The target is a cytochrome b5 heme-binding domain-containing protein from Mesangiospermae.

Target sequence: MCDRSSPLRNTMELTAQQLSQYNGTDPSKPIYVAVKGRVYDVTSGKSFYGPGGPYAMFAGKDASRALAKMSKNDEDISPSLDGLSDKEIGVLNDWENKFQAKYPVVARLLN

Starting antibody Fv, numbered sequentially along each chain: VH: QVQLVQSGAEVKKPGSSVKVSCKASGGTSTNYFIHWVRQAPGQGLEWIGRIFLDEGATNYNQKFKGRATITADKSTSTAYMELSSLRSEDTAVYYCARQELLAPYGSVYWGQGTLVTVSS VL: QIQLTQSPSSLSASVGDRVTITCSASSSTLDIYWYQQKPGKAPKAWIYYTSNLASGVPSRFSGSGSGTDYTLTISSLQPEDFATYYCQQLHSEEPTFGGGTKVEIK

In silico complex, binder last:
Amino acid sequence: MCDRSSPLRNTMELTAQQLSQYNGTDPSKPIYVAVKGRVYDVTSGKSFYGPGGPYAMFAGKDASRALAKMSKNDEDISPSLDGLSDKEIGVLNDWENKFQAKYPVVARLLN
Amino acid sequence: QVQLVQSGAEVKKPGSSVKVSCKASGGTSTNYFIHWVRQAPGQGLEWIGRIFLDEGATNYNQKFKGRATITADKSTSTAYMELSSLRSEDTAVYYCARQELLAPYGSVYWGQGTLVTVSS
Amino acid sequence: QIQLTQSPSSLSASVGDRVTITCSASSSTLDIYWYQQKPGKAPKAWIYYTSNLASGVPSRFSGSGSGTDYTLTISSLQPEDFATYYCQQLHSEEPTFGGGTKVEIK
Repeated sequence: MCDRSSPLRNTMELTAQQLSQYNGTDPSKPIYVAVKGRVYDVTSGKSFYGPGGPYAMFAGKDASRALAKMSKNDEDISPSLDGLSDKEIGVLNDWENKFQAKYPVVARLLN
Repeated sequence: QVQLVQSGAEVKKPGSSVKVSCKASGGTSTNYFIHWVRQAPGQGLEWIGRIFLDEGATNYNQKFKGRATITADKSTSTAYMELSSLRSEDTAVYYCARQELLAPYGSVYWGQGTLVTVSS
Repeated sequence: QIQLTQSPSSLSASVGDRVTITCSASSSTLDIYWYQQKPGKAPKAWIYYTSNLASGVPSRFSGSGSGTDYTLTISSLQPEDFATYYCQQLHSEEPTFGGGTKVEIK
């Protein structure tokens, strides 16, 4: 039986593997990027996050560490904040503010 | 540190084309946009288009689509804007601007401007 | 294309005055940049991402807003602040500028 009458829905949650499906390679799907545990729909920013864009490596990924370090290196594309300086955390918080102002949150990232 | 140097002023006849260059120096990354913006005498700023230097992807103001062509030579860090079918209303100072990426605030650096005068 | 309407188009003010410039978007914008331009010179980046001052910009400047309505405020106008200010939505597929606000000495 389809549960269409429920007045309450849980917050959508994605694993990293599920998140990876929203990387811009399937044009029928939105583009997602995770920052500090929140998954943002960045489809309106596809010139940045879509194929060939300057942030395409973040599509379908958790970009928290990379944004903190202002890095596009694959080893920095991860949720880990270990060893980041206070300055790098400040940069990440500024990015988080930019994402929250620009893009809808659509899920939590599960760890 | 980052500098943008544009080609010199040009005088053109209606119906012709102009190609303005913008050479970027300083910095070590190609992870930036070059934007083209113009300003007619006594008027405001008008965005023409941009190119992502690293991959060559472009976006244009719809007003200029079909007349403006933005290209880049990544090996020389030089962007070009060509405007065809020139009219007197295209008389303006043409600026390039470099938008740094992978920074939440994004630094924007401007070239000195290139005066293009279209007169018969 | 998102249209940005700046208001007023010009204003006259005295040194020490509080000045507020508005930038209204035809639809919700993702962010707003502000530029200062003096006659005969290229624009200078002034405020990034609505509220963050560019390097070297005095703390008397501030930016605020969200959605469709944004402001630039000068808390106590100084002689070097007389210029034209432009807003821009930049992090989209088709960036656009506001029409500019000229701040003149009274």

Every structure here, and every gain, loss or tie in binding, is computed rather than measured.

## Step 1: Heavy-chain 101, light-chain 93

Heavy-chain L101W enlarges a leucine resting on target Pro54, while light-chain E93L removes a glutamate that hydrogen-bonds to target Ser47. Swapped into the starting design, our first parent, the pair impairs predicted binding. The variant cannot be placed reliably. Leucine cannot make glutamate's side-chain hydrogen bonds and tryptophan may be too bulky, so either could be responsible. A variant replaces the parent only by improving on it, so both swaps are dropped.

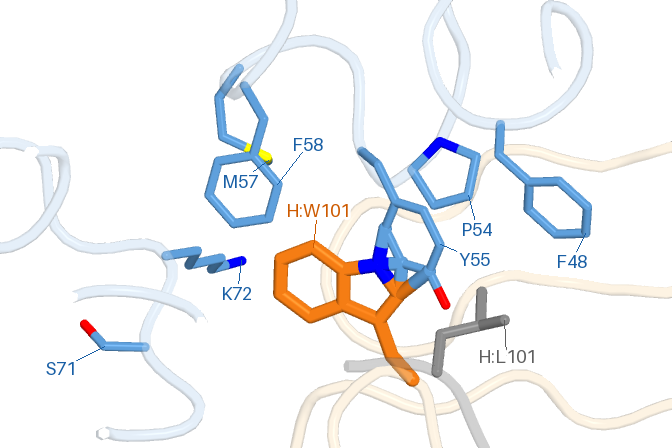
Heavy-chain L101W near target Phe48, Pro54 and Tyr55, with the old side chain gray, the new one orange and target residues blue. Here and below, any dashes link polar atoms that lie close in one sampled model; some don't hold up in repeat predictions, and the text doesn't count them.

## Step 2: Heavy-chain 31 and 101

Heavy-chain N31T replaces an asparagine grazing target Pro54 and Lys72, and L101Y replaces the leucine on Pro54. Together, they appear to strongly disfavor binding in the model. No clear pose emerges. Position 101 may lack room for a ring, though the threonine could also contribute.

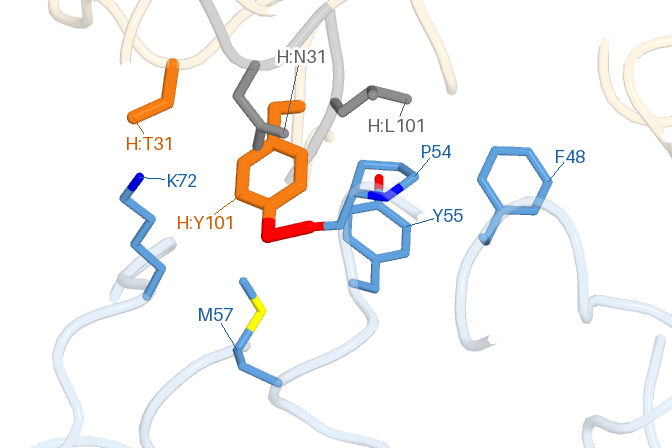
Heavy-chain L101Y and N31T near target Pro54, Tyr55 and Lys72.

## Step 3: Heavy-chain 31

Heavy-chain N31D alone puts a negative charge where asparagine brushes target Pro54 and Lys72. In silico, affinity declines relative to the parent. The new contacts are uncertain, but the neutral amide seems preferable: a nearby lysine does not guarantee a useful salt bridge.

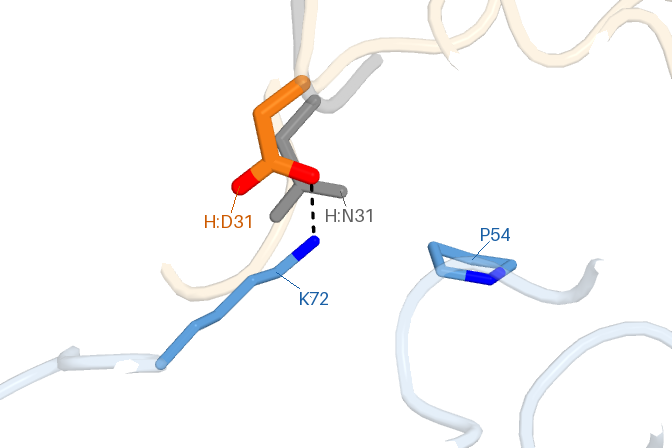
Heavy-chain N31D beside target Pro54 and Lys72.

## Step 4: Heavy-chain 52 and 104, light-chain 49

Heavy-chain F52D removes a ring lying on target Gly53 and Pro54, and light-chain Y49P removes another on target Lys98. Heavy-chain P104Q replaces a proline with no lasting contact. With these swaps, the complex is predicted to form far less readily. Its geometry is unresolved, but losing aromatic packing on both chains is a plausible cause.

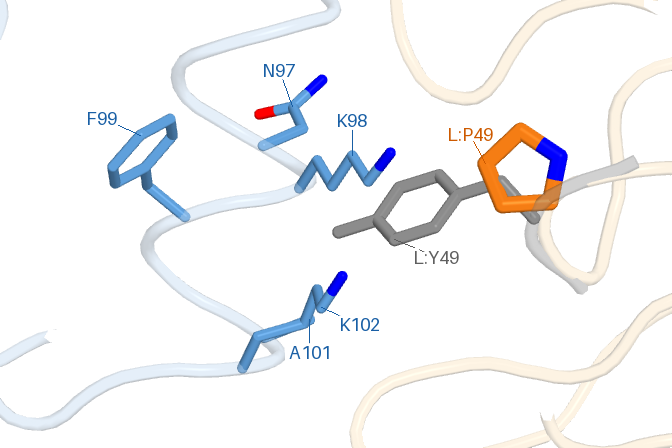
Light-chain Y49P, laid onto the parent's pose, near target Lys98 and Lys102.

## Step 5: Heavy-chain 31 and 102, light-chain 49

Heavy-chain N31D returns with L102I, which reshapes a leucine nestled against target Tyr55, Phe58 and Lys72. Light-chain Y49W enlarges the ring on target Lys98. The binder is expected to bind less tightly. No dependable pose results, and since N31D is unfavorable alone, we learn little about its companions.

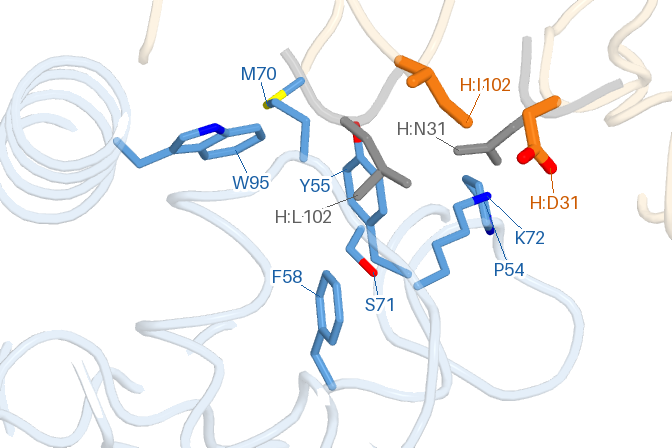
Heavy-chain L102I and N31D near target Tyr55, Phe58 and Lys72.

## Step 6: Heavy-chain 104

Heavy-chain P104I exchanges the unengaged CDR-H3 proline for a branched hydrophobic residue. Swapped into the parent, it leaves predicted binding about the same. Ile104 reaches target Trp95, but that contact may only offset the loss of proline's rigidity. The parent stays.

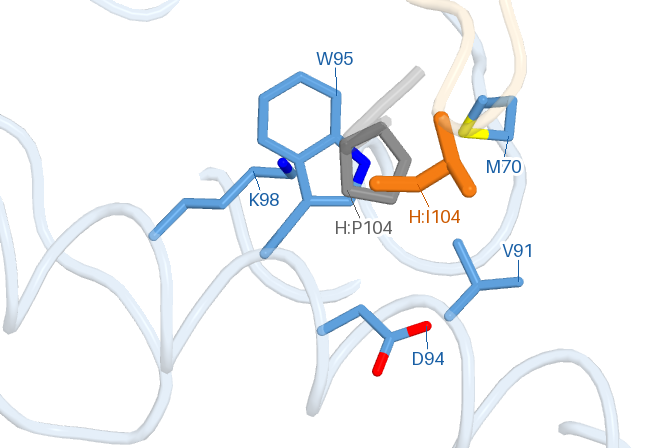
Heavy-chain P104I near target Val91, Asp94 and Trp95.

## Step 7: Heavy-chain 104 and 105

Heavy-chain P104Y and Y105E alter neighbors that have no steady hold on the target. Taken together, they appear to strongly favor binding in the model, and this variant becomes the parent. Tyr104 hydrogen-bonds to the backbone of target Ala68 and Lys69 and lies against Met70 and Val91, a setting suited to a greasy ring with a polar tip. Light-chain His91 also gains contact with target Tyr55. Glu105 finds no partner, but this step cannot divide the credit.

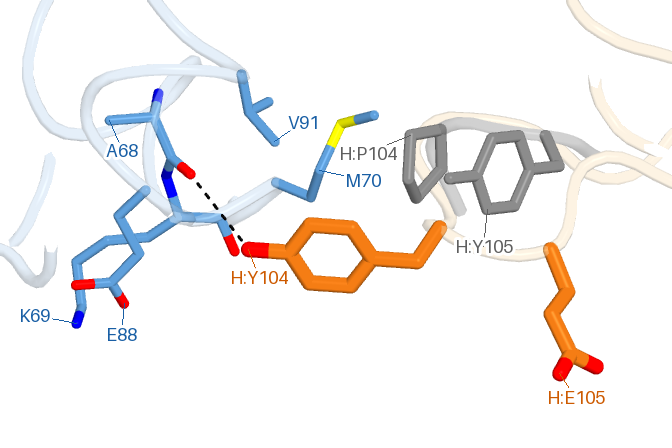
Heavy-chain P104Y and Y105E near target Ala68, Lys69, Met70 and Val91, with the earlier binder laid onto the variant's pose.

## Step 8: Heavy-chain 105

Heavy-chain E105Y restores tyrosine in place of that partnerless glutamate. In silico, affinity falls far below the parent's. The pose becomes uncertain. Glu105 therefore seems to matter beside Tyr104, perhaps through loop shape, although its contacts offer no explanation.

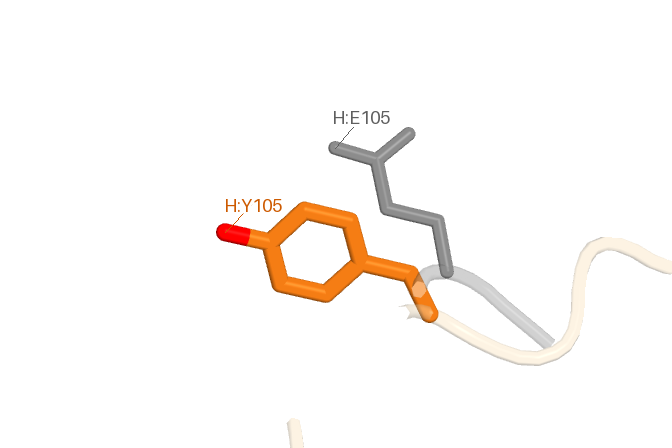
Heavy-chain E105Y, laid onto the parent's pose, with no target residue close enough to draw.

## Step 9: Light-chain 29

Light-chain T29K puts a long, positive side chain in CDR-L1, where threonine makes no regular contact. With this swap, the complex is predicted to form much less readily. There is no trustworthy pose to show why, and the parent keeps its threonine.

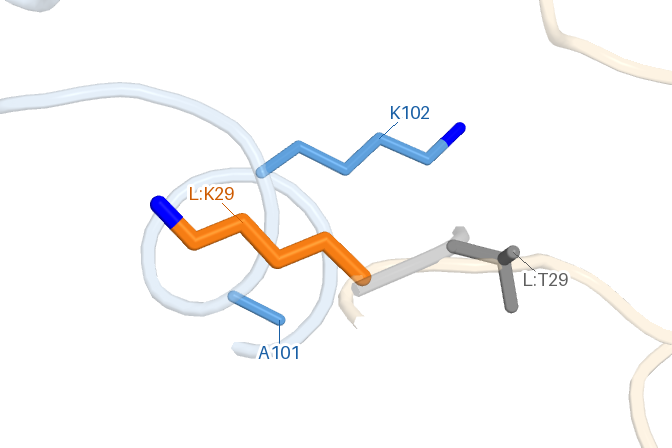
Light-chain T29K near target Ala101 and Lys102.

## Step 10: Heavy-chain 103 and 104, light-chain 29

Heavy-chain A103T enlarges an alanine skimming target Met70, Y104P gives up the tyrosine bonded to target Ala68 and Lys69, and light-chain T29K is tried again. The binder is expected to bind more tightly, and all three swaps enter the parent.

The pose shifts. Heavy-chain Thr103 presses on target Met70, while Pro104 settles against target Val91, Asp94, Trp95 and Lys98, its backbone hydrogen-bonding to that lysine. Heavy-chain Leu101 gains target Phe48 and Tyr55, and heavy-chain Asn31 gains Lys72, although heavy-chain Arg50 loses its bond to target Ser47. Light-chain Lys29 only brushes target Ala101 and Lys102. The new arrangement may accommodate a lysine that the previous one could not.

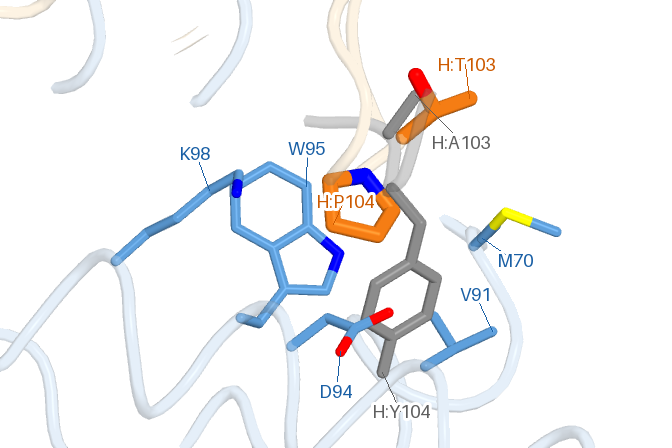
Heavy-chain Y104P and A103T near target Met70, Val91 and Trp95, with the earlier binder laid onto the variant's pose.

## Step 11: Heavy-chain 102, light-chain 31

Heavy-chain L102V shortens the leucine against target Tyr55, Phe58 and Lys72, and light-chain D31W removes a salt bridge to target Lys102. Swapped into the parent, they severely impair predicted binding. No pose is convincing. Valine may fall short of its partners, and tryptophan cannot replace the charge pairing.

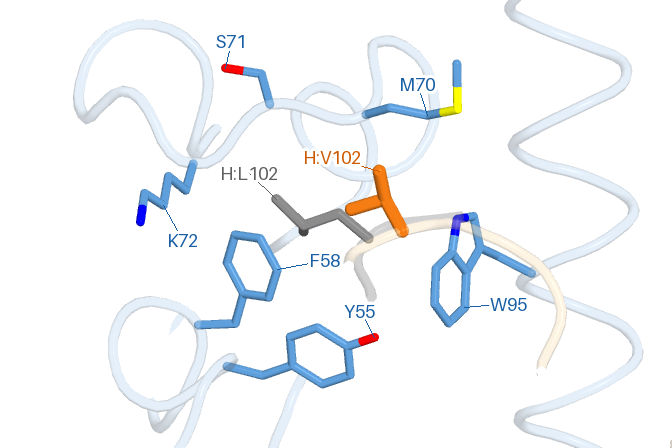
Heavy-chain L102V, laid onto the parent's pose, near target Tyr55, Phe58 and Lys72.

## Step 12: Heavy-chain 101 and 102, light-chain 29

Heavy-chain L101F and L102S replace the leucines covering target Phe48, Pro54, Tyr55 and Phe58. Light-chain K29M removes the charge beside target Lys102. As a group, they appear to heavily disfavor binding in the model. The contacts cannot be assigned, but serine probably sacrifices hydrophobic packing, and a ring at 101 again accompanies a loss.

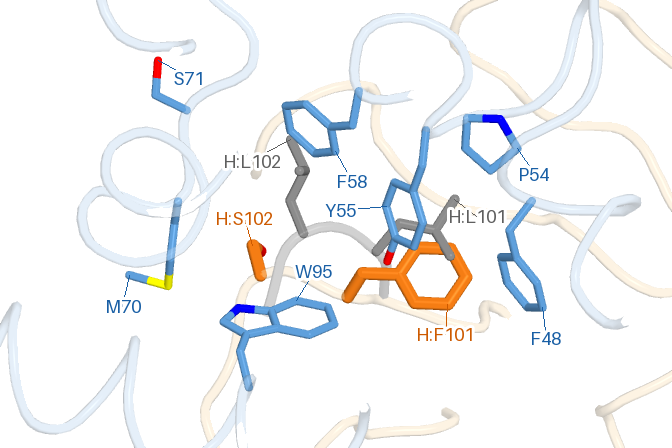
Heavy-chain L101F and L102S, laid onto the parent's pose, near target Phe48, Tyr55 and Phe58.

## Step 13: Heavy-chain 50

Heavy-chain R50Y replaces an arginine that now only grazes target Ser47. In silico, affinity drops sharply relative to the parent. Tyrosine touches Ser47 just as lightly, but heavy-chain Asn31 loses target Lys72, and heavy-chain Pro104 loses its bond to target Lys98. The cost seems indirect, possibly reflecting how the loops are seated.

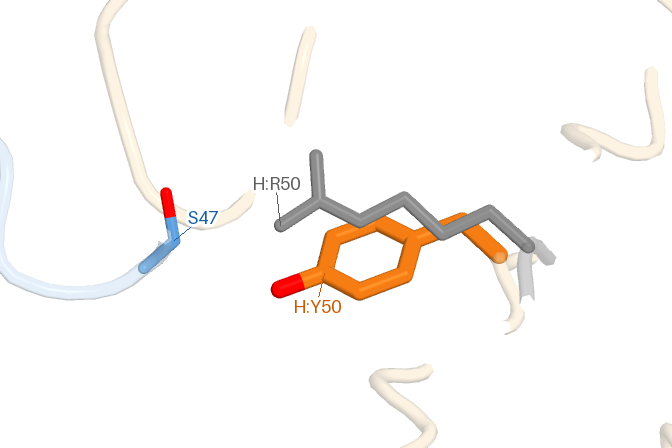
Heavy-chain R50Y beside target Ser47.

## Step 14: Heavy-chain 105

Heavy-chain E105Y again replaces the unengaged glutamate, this time next to Pro104. The complex is predicted to form more readily, and the swap joins the parent. Tyr105 leans on target Asp94 and hydrogen-bonds to it, and heavy-chain Leu102 adds target Ser71. Heavy-chain Thr103 releases target Met70, and Pro104 loses its bond to target Lys98. The contrast with step 8 suggests that tyrosine helps only when the loop brings it within reach of Asp94.

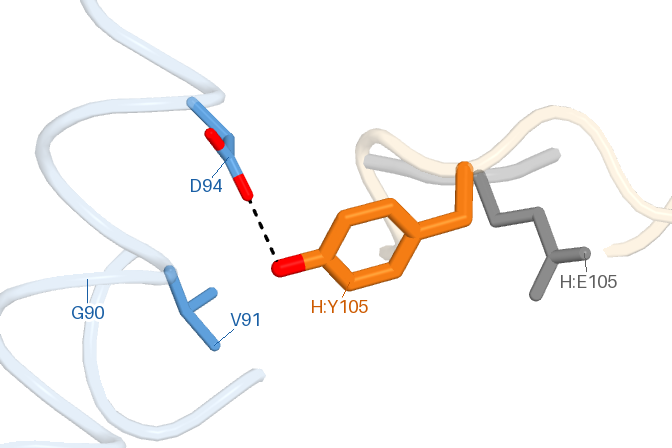
Heavy-chain E105Y near target Gly90, Val91 and Asp94.

## Step 15: Heavy-chain 33, light-chain 91

Heavy-chain F33M replaces a ring on target Phe48 and Pro54. Light-chain H91V replaces a histidine hydrogen-bonded to target Ser44, Ser47 and Lys102. The binder is expected to bind about as tightly, so the parent stays. Met33 keeps the Phe48 contact, while Val91 disengages. Renewed contacts, including heavy-chain Arg50 with target Ser47 and heavy-chain Glu55 with target Gly52, may compensate.

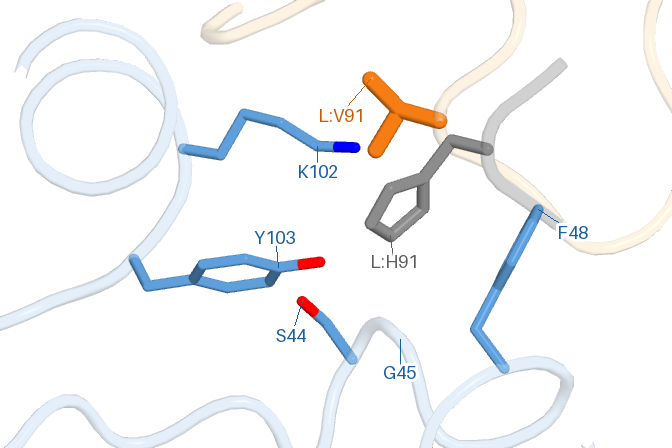
Light-chain H91V near target Ser44, Phe48 and Lys102.

## Step 16: Heavy-chain 101, light-chain 29

Heavy-chain L101N puts a polar residue where leucine meets target Phe48, Pro54 and Tyr55. Light-chain K29E reverses the charge of a lysine now resting on target Lys102. Swapped into the parent, they greatly weaken predicted binding. Asn101 retains only Tyr55, Glu29 loses touch with the target, and heavy-chain Asn31 releases target Lys72. An amide probably suits this hydrophobic patch poorly, though either swap could contribute.

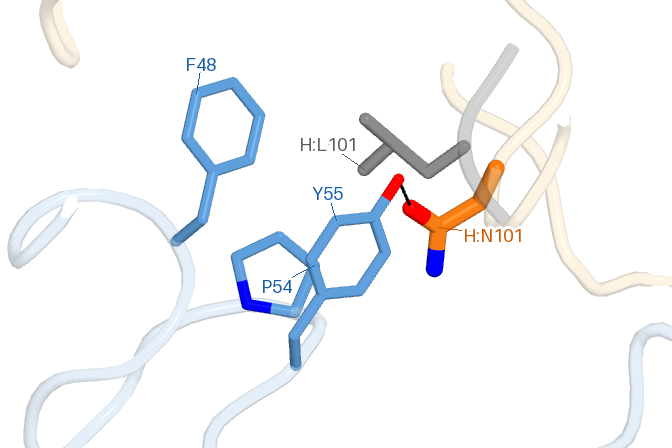
Heavy-chain L101N near target Phe48, Pro54 and Tyr55.

## What the predictions favor

The best design overall comes from step 14: VH: QVQLVQSGAEVKKPGSSVKVSCKASGGTSTNYFIHWVRQAPGQGLEWIGRIFLDEGATNYNQKFKGRATITADKSTSTAYMELSSLRSEDTAVYYCARQELLTPYGSVYWGQGTLVTVSS VL: QIQLTQSPSSLSASVGDRVTITCSASSSKLDIYWYQQKPGKAPKAWIYYTSNLASGVPSRFSGSGSGTDYTLTISSLQPEDFATYYCQQLHSEEPTFGGGTKVEIK

It is predicted to bind far better than the start, yet differs only by heavy-chain A103T and light-chain T29K, because heavy-chain 104 and 105 return to their original residues.

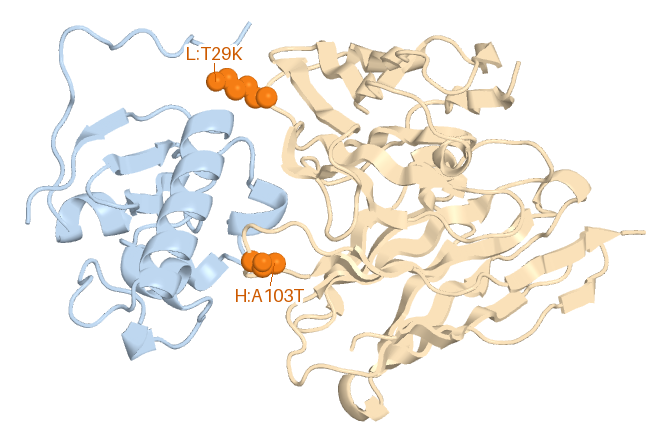
The final complex, target pale blue and binder pale orange, with side chains that differ from the start as orange spheres.

The predictions favor leucines at heavy-chain 101 and 102 against target Phe48, Pro54, Tyr55 and Phe58, flanked by heavy-chain Phe33 and Phe52. Along the target helix bearing Val91, Asp94 and Trp95, they favor compact Pro104 and hydrogen-bonding Tyr105 on the heavy chain, in combination with heavy-chain Thr103 and light-chain Lys29.

The target's lysines take polar partners. Lys72 pairs with heavy-chain Asn31 and Asp54, Lys98 with light-chain Tyr49, and Lys102 with light-chain Asp31 and His91, although the histidine appears replaceable alongside heavy-chain F33M.

Single swaps argue against aspartate at heavy-chain 31 and tyrosine at heavy-chain 50. Combined swaps caution, less directly, against aromatic or polar residues at heavy-chain 101, shorter or beta-branched ones at 102, and losing the light-chain Asp31 salt bridge. Preferences at heavy-chain 105 and light-chain 29 appear to depend on the rest of CDR-H3, so judge them in the parent that will carry them.